# Mutating a minibinder against endoribonuclease YbeY

The target is YbeY from Alphaproteobacteria, an endoribonuclease involved in ribosomal RNA maturation. The site spans several of its strands and the adjoining loops and helices, with aromatic and aliphatic side chains alongside acidic ones.

Target sequence: MNDPCDSRRSSEGSEQDGSEPPSPAAQTIELDVVHEAGDWSSVPDIDNIIRRAAQAAATEPEAELAGASAALALSSDEHVATLNAAYRGKPSPTNVLSFPVASGLPVGSGAQRFIGDIVLAAETVAAEAVAMRIPTSHHLQHLVVHGLLHLVGFDHETDEEATRMEALETRILATLDIADPYAPIEADSEE

Starting minibinder, 63 residues: MKIHIEPSESPVFYRLAERLIHSVGDELDEFYAFEKDGKFIFIIIPEEGTYISPLKEIGPKSQ

The predicted pose of the binder on its target:
Amino acid sequence: MNDPCDSRRSSEGSEQDGSEPPSPAAQTIELDVVHEAGDWSSVPDIDNIIRRAAQAAATEPEAELAGASAALALSSDEHVATLNAAYRGKPSPTNVLSFPVASGLPVGSGAQRFIGDIVLAAETVAAEAVAMRIPTSHHLQHLVVHGLLHLVGFDHETDEEATRMEALETRILATLDIADPYAPIEADSEE
Amino acid sequence: MKIHIEPSESPVFYRLAERLIHSVGDELDEFYAFEKDGKFIFIIIPEEGTYISPLKEIGPKSQ
Repeated sequence: MNDPCDSRRSSEGSEQDGSEPPSPAAQTIELDVVHEAGDWSSVPDIDNIIRRAAQAAATEPEAELAGASAALALSSDEHVATLNAAYRGKPSPTNVLSFPVASGLPVGSGAQRFIGDIVLAAETVAAEAVAMRIPTSHHLQHLVVHGLLHLVGFDHETDEEATRMEALETRILATLDIADPYAPIEADSEE
Repeated sequence: MKIHIEPSESPVFYRLAERLIHSVGDELDEFYAFEKDGKFIFIIIPEEGTYISPLKEIGPKSQ
């Protein structure tokens, strides 16, 4: 804790300035990515792909995700179907399940607001991307944004809610150069 | 501080419990986690108050 440490840092401070406060902390979400199951090898660099989507969502003020933490499991159709049957009474897989936690819980000093868990089904996600003729990475990033919005209370049970949530998703995905997933396309024919 | 987590076949159950304990932090007095009637039940007793957080299932948007 010597004064010469500071002067040496200032003289060479252009290269490793860890002393500068990182501005990303103000609009950052902490995402614990867990590799649970499923074949995700079709998405190279998948952890980074997921974290970029989560950070894009956290940068959007309306999403209210900045400073939160969440968990996300890369999993399989089999695991998700088991969860879907056990907790929603539907024995088939689905692309993503979100497990939000109750709002208003106390947050310890220095801890982040934990908003819940997201579980993704590899086989369904891949099959949907093929059917929609889009990269699996783009579909995955959409589902990450979708799941995070659910964790903080967005929903699509009414037309008004759906319009609001979809507009927000589209705005976030545009910052990732992903086309509007809700736009009419010629592929909406039953193929 | 008392922590009781019943066994579960669902890895997501343990991730939720662990993260909830961590998020409440030093203010946590008692924590109970178990499954009942197809739901995860978390009873969170901070030094002041009691919170019960049953799992809300928000299904994915299928297209």

Nothing here has been assayed: all structures and effects on binding are model predictions.

At the start, the binder's helix 1 meets the target's hydrophobic F99, V101 and F114 and acidic D32, E36 and D117. Binder strands add contacts with target Y87 and the target loop around L105 and P106. Each step mutates the incumbent, the best design so far, and is judged against it.

## Step 1: P to R at position 11, K to A at position 39, S to L at position 53

Binder P11 in helix 1, K39 in strand 3 and S53 in strand 4 only graze target E36, Y87 and A102, respectively. In the prediction, the triple mutant looks like a wash, and the starting design stays.

R11 rests against target E36 and hydrogen-bonds to its backbone, L53 meets target L105, and A39 remains marginal. Meanwhile, binder S10 and E35 lose their hydrogen bonds to target Y87. Gains and losses may cancel, though no mutation is tested alone.

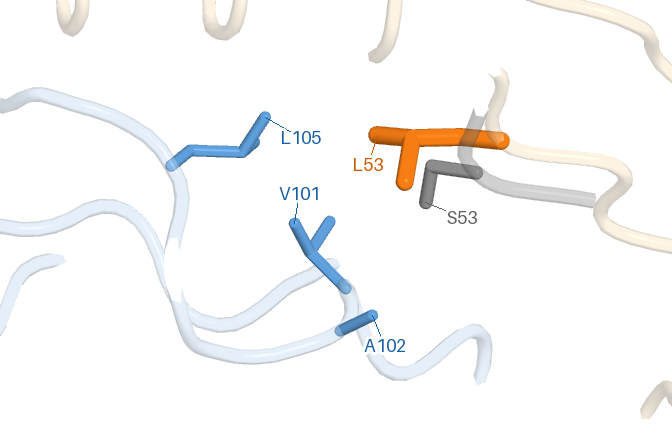
S to L at position 53 near target V101, A102 and L105, with the old side chain gray, the new one orange and target residues blue. Throughout, dashed lines are the polar contacts of just the one model drawn; only those that persist from model to model count as bonds in the text.

## Step 2: Y to L at position 51

Binder Y51, in strand 4, lies against target G104, L105 and P106. Incorporating leucine is predicted to leave affinity about the same, so the incumbent keeps Y51.

The smaller L51 has no lasting contact with the target. Elsewhere, binder K56 reaches target A102, binder I58 reaches target V101, and binder R19 trades its packing against target D32 for a hydrogen bond to target S69. These additions may compensate for the missing ring.

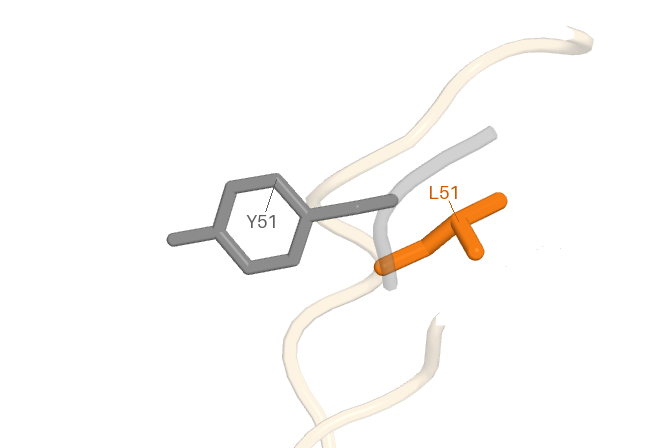
Y to L at position 51, with the old binder overlaid on the new pose and no target residue near enough to draw.

## Step 3: L to H at position 20

Binder L20, in helix 1, sits against target V101 and F114. For the histidine variant, predicted binding deteriorates, and L20 stays.

The model cannot place this variant reliably, so its contacts are unknown. A plausible cause is that histidine brings polar nitrogens into a greasy patch, where they would give up water without good hydrogen-bond partners.

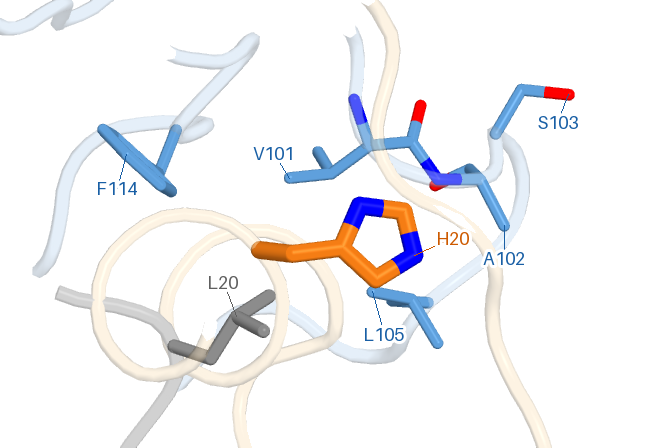
L to H at position 20, overlaid on the earlier pose, with target V101, L105 and F114.

## Step 4: S to R at position 23

Binder S23, in helix 1, shares a backbone hydrogen bond with target G108 and also bonds to the backbone of target Q112. Against the incumbent, the arginine variant loses on predicted affinity and is dropped.

No dependable binding geometry emerges. Serine is small enough to sit close to a loop backbone, and the much longer arginine probably cannot fit while preserving those bonds.

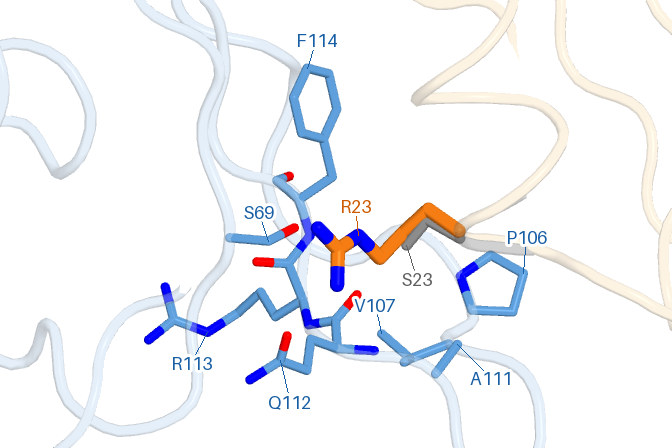
S to R at position 23, overlaid on the earlier pose, with target V107, Q112 and F114.

## Step 5: R to Y at position 15

From helix 1, binder R15 forms salt bridges with target E36 and D117. As modelled, the tyrosine mutant looks like a setback, so R15 is retained.

The variant's placement is uncertain. Tyrosine is neutral and cannot replace either salt bridge, which suggests that this acidic patch needs a positive partner.

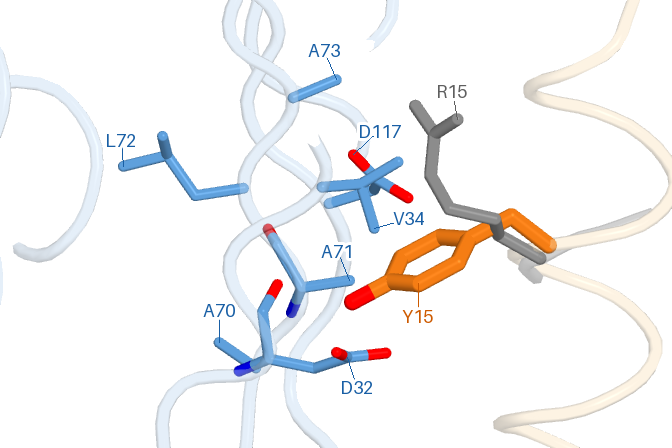
R to Y at position 15, overlaid on the earlier pose, with target D32, V34 and D117.

## Step 6: R to T at position 19

Binder R19, one helical turn further along, lies against target D32 and F114 and forms a salt bridge with D32. Incorporating threonine is expected to reduce affinity, and the mutation is not kept.

The model offers no trustworthy arrangement to inspect. Threonine is probably too short to reach both partners, and its branching near the backbone is a poor match for a helix.

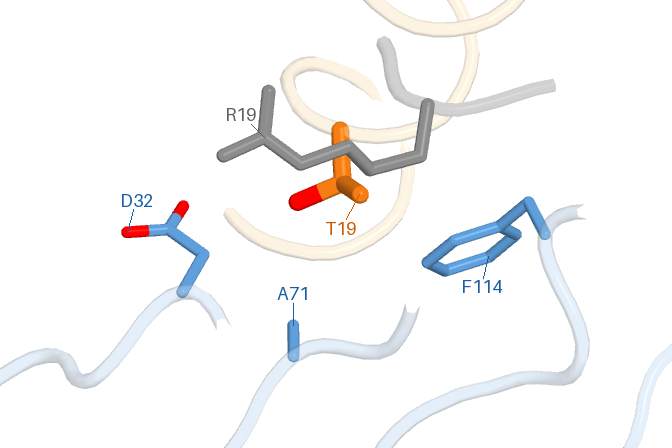
R to T at position 19, with target D32, A71 and F114.

## Step 7: I to L at position 58

Binder I58, in the loop after strand 4, touches target P100. For the leucine variant, computed binding persists essentially unchanged, and I58 stays.

L58 leans on target Y87 instead. The two side chains are alike in size and hydrophobicity, so one nonpolar contact may simply substitute for another.

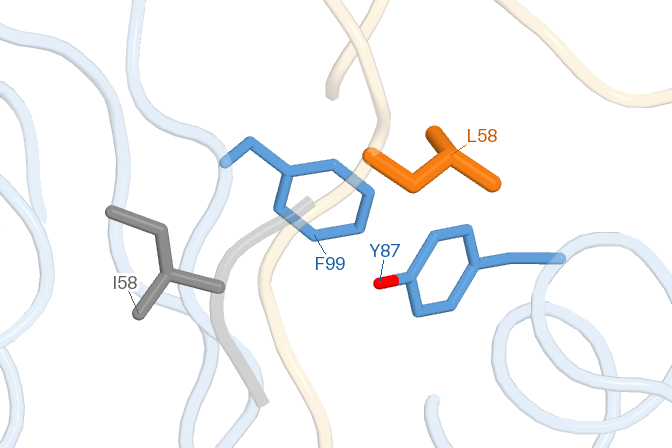
I to L at position 58, with the old binder overlaid on the new pose beside target Y87 and F99.

## Step 8: V to Y at position 24

Binder V24, in helix 1, contacts target P106 and shares a backbone hydrogen bond with target G108. Against the incumbent, the tyrosine variant loses on modelled affinity, so V24 remains.

Its position on the target is unresolved. With the two backbones so close here, a large ring could crowd the target loop and disrupt the hydrogen bond.

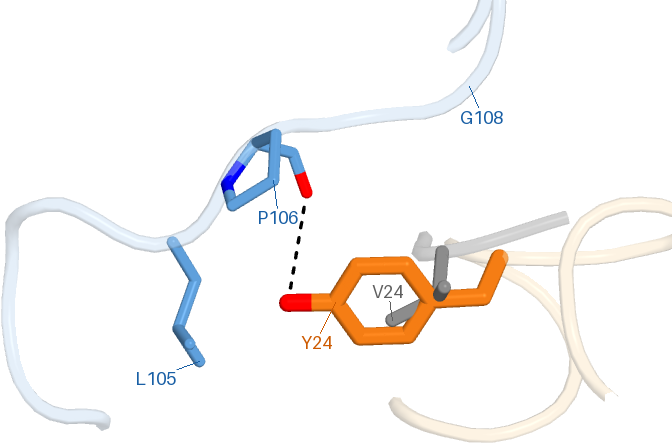
V to Y at position 24, with target L105, P106 and G108.

## Step 9: K to E at position 39

Binder K39, in strand 3, only brushes target Y87. Honestly, the glutamate mutant looks like a wash in the prediction, and the starting design is still the incumbent.

E39 makes no sustained contact with the target. Tolerance of a charge reversal suggests that this position lies outside the working interface, consistent with the marginal role of alanine in step 1.

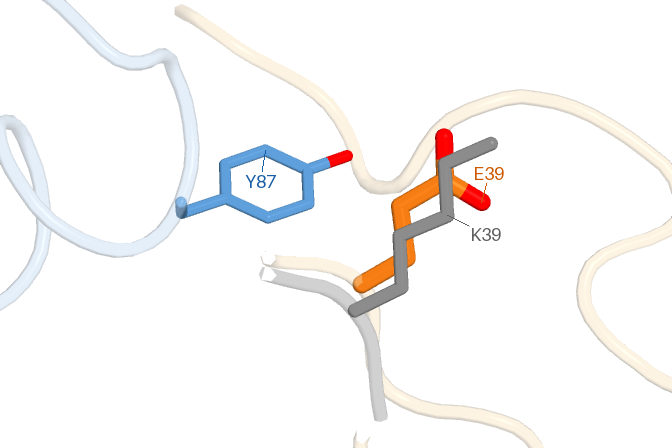
K to E at position 39, with target Y87.

## Step 10: R to H at position 19, L to V at position 55, K to M at position 56

Binder R19 pairs with target D32 and lies against target F114. Binder L55, in strand 4, skims target P100, while the adjacent loop residue K56 has no stable partner. Incorporating all three mutations is predicted to boost affinity greatly, and this variant becomes the incumbent.

H19 hydrogen-bonds to target D32 and keeps the packing against D32 and F114. V55 makes no consistent contact, but M56 settles against target V101, A102 and L105. Binder I58 and K61 also gain contacts with target V101 and P100, respectively.

Histidine seems to preserve a combination of polar bonding and packing that threonine probably cannot, and flexible methionine suits a nonpolar loop. The gain cannot be assigned to any single mutation.

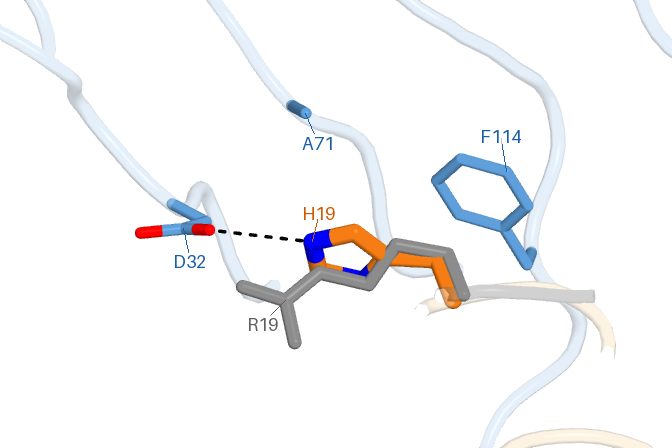
R to H at position 19, with target D32, A71 and F114.

## Step 11: L to H at position 16, E to W at position 27, K to E at position 61

Binder L16, in helix 1, nestles among target F99, F114, G116 and D117. In the binder's loops, E27 grazes target P106, while K61 contacts target S98 and P100 and shares a backbone hydrogen bond with S98. The modelled triple mutant looks like a major setback and is discarded.

H16 keeps the same neighbors and adds a hydrogen bond to the backbone of target F99. Binder S23 gains one to the backbone of target F114. W27 only skims target V107 and G108, and E61 is left with faint contacts around target S98 and H150.

Burying a polar ring at position 16 and loosening the hold at position 61 are both plausible costs, but this step cannot separate them. New hydrogen bonds do not guarantee better predicted binding.

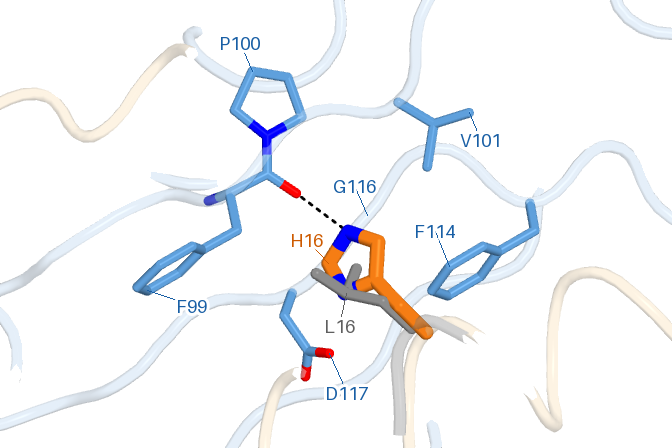
L to H at position 16, with target F99, F114, G116 and D117.

## Step 12: P to T at position 46

Binder P46, in strand 3, rests against target P106. Against the incumbent, the threonine variant wins on predicted affinity by a wide margin and takes its place.

T46 itself hardly reaches target P106, but the binder shifts on the target. Binder V24 and I44 pick up contacts with P106, and binder S53 hydrogen-bonds to the backbone of target A102. Binder M56 loses its contacts with target V101, A102 and L105.

The benefit is probably indirect. Proline restricts the backbone and lacks an amide hydrogen, whereas threonine suits strands, so the swap may let neighboring residues seat better.

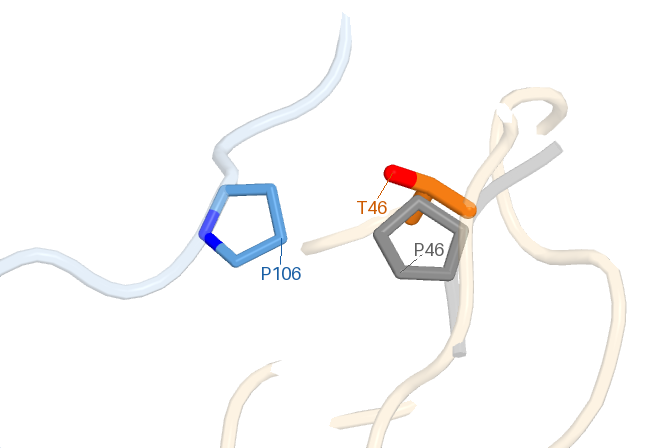
P to T at position 46, with target P106.

## Step 13: E to A at position 57

In the current incumbent, loop residue E57 lies against target Y87, R88, L97 and F99 and hydrogen-bonds to the R88 backbone. The alanine mutant looks like an improvement in the model and is carried forward.

A57 retains only the contacts with target R88 and F99, while binder S10 gains packing against target Y87. Removing a carboxylate from largely hydrophobic surroundings may save more in desolvation than the lost contacts are worth.

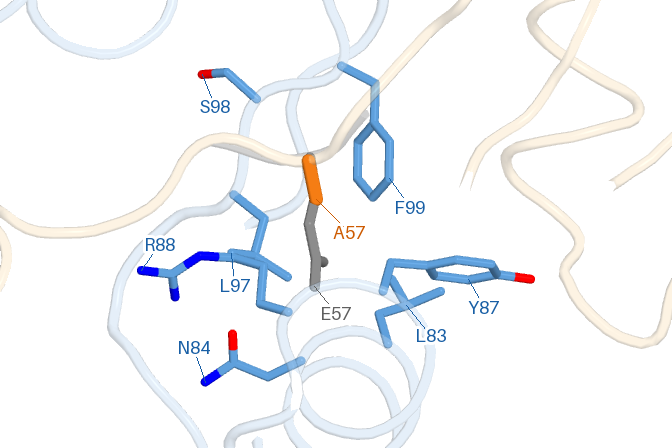
E to A at position 57, with target Y87, R88, L97 and F99.

## Step 14: G to R at position 38, F to P at position 40, P to E at position 54

Binder loop residue G38 lightly touches target A86 and Y87. Binder F40, in strand 3, meets target Y87 and F99, and binder P54, in strand 4, grazes target P100. Incorporating these mutations is not expected to alter affinity appreciably, and none is kept.

R38 hydrogen-bonds to the backbones of target A85 and A86 and lies along target Y87. P40 still touches Y87 but loses target F99, and E54 finds no regular partner. The arginine's contacts may offset the lost aromatic ring, so this tie does not show that F40 is dispensable.

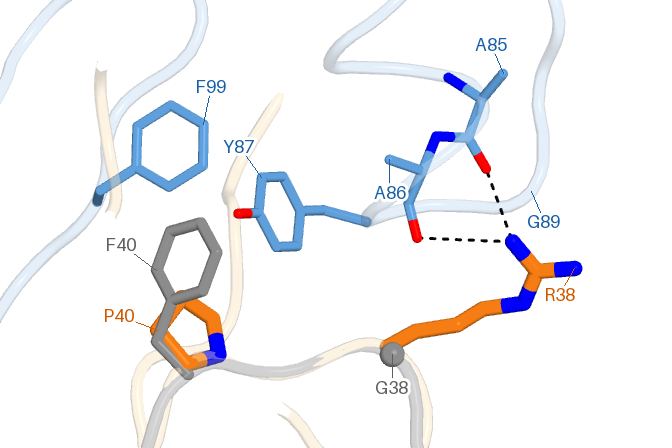
G to R at position 38 and F to P at position 40, with target A85, A86, Y87 and F99.

## Step 15: V to T at position 12

Binder V12, in helix 1, contacts target F99 and D117. For the threonine variant, binding probably deteriorates according to the model, and V12 stays.

T12 keeps only the F99 contact. Binder S10 loses its hydrogen bond and packing with target Y87, and binder V24 loses target P106. New contacts form from binder P11 to target E36 and from binder R15 to target A71 and D117, apparently without compensating. Threonine resembles valine in shape, so the likely problem is a hydroxyl replacing a methyl beside an aromatic surface.

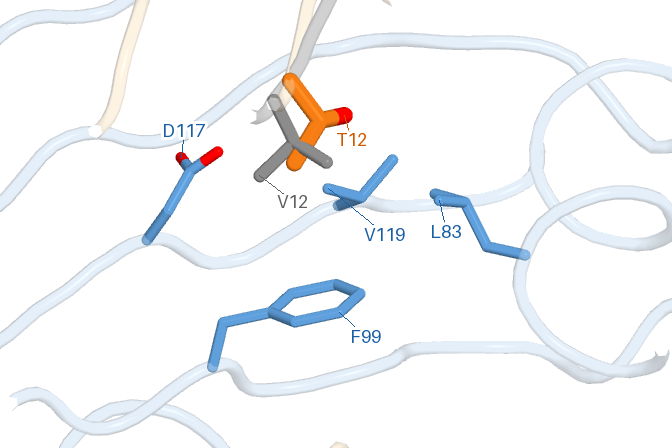
V to T at position 12, with target L83, F99, D117 and V119.

## The resulting design

The best design is the incumbent from step 13, predicted to bind far better than the start. It carries R to H at position 19, P to T at position 46, L to V at position 55, K to M at position 56 and E to A at position 57.

Final sequence: MKIHIEPSESPVFYRLAEHLIHSVGDELDEFYAFEKDGKFIFIIITEEGTYISPVMAIGPKSQ

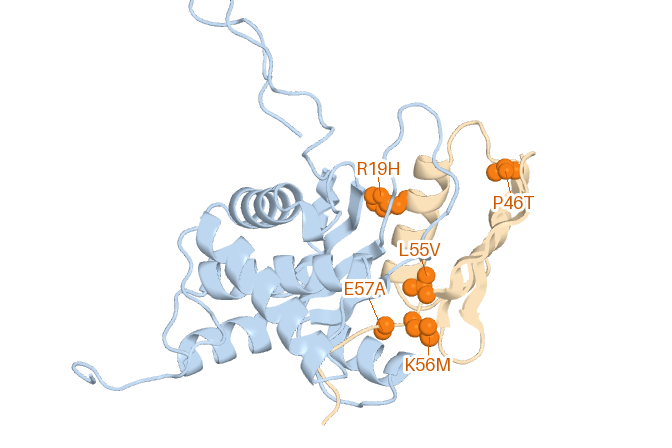
The final complex, with the target pale blue, the binder pale orange and side chains that differ from the start as orange spheres.

## What YbeY wants from a binder

The predictions favor a helix with a nonpolar face, here V12, L16 and L20, over target F99, V101 and F114. Polar replacements fare worse at positions 12 and 20, and possibly at 16, which is only tested in combination. Beside that face, they favor a positive side chain at binder position 15 for target E36 and D117, and histidine or arginine at 19 to bond with target D32 while covering F114. Binder positions 23 and 24 do best kept small, close to the target backbone at G108.

Outside the helix, the predictions favor threonine over proline at binder position 46 and alanine over glutamate at 57. In the final model, binder S10, E35 and F40 hold target Y87, while binder I44, S53, V55 and I58 follow the target from S98 to P106. Binder positions 39, 51 and 58 tolerate the substitutions tried. The changes to avoid are polar groups on the hydrophobic face, bulk beside the target loop, and loss of the side chains that reach the target's acidic residues.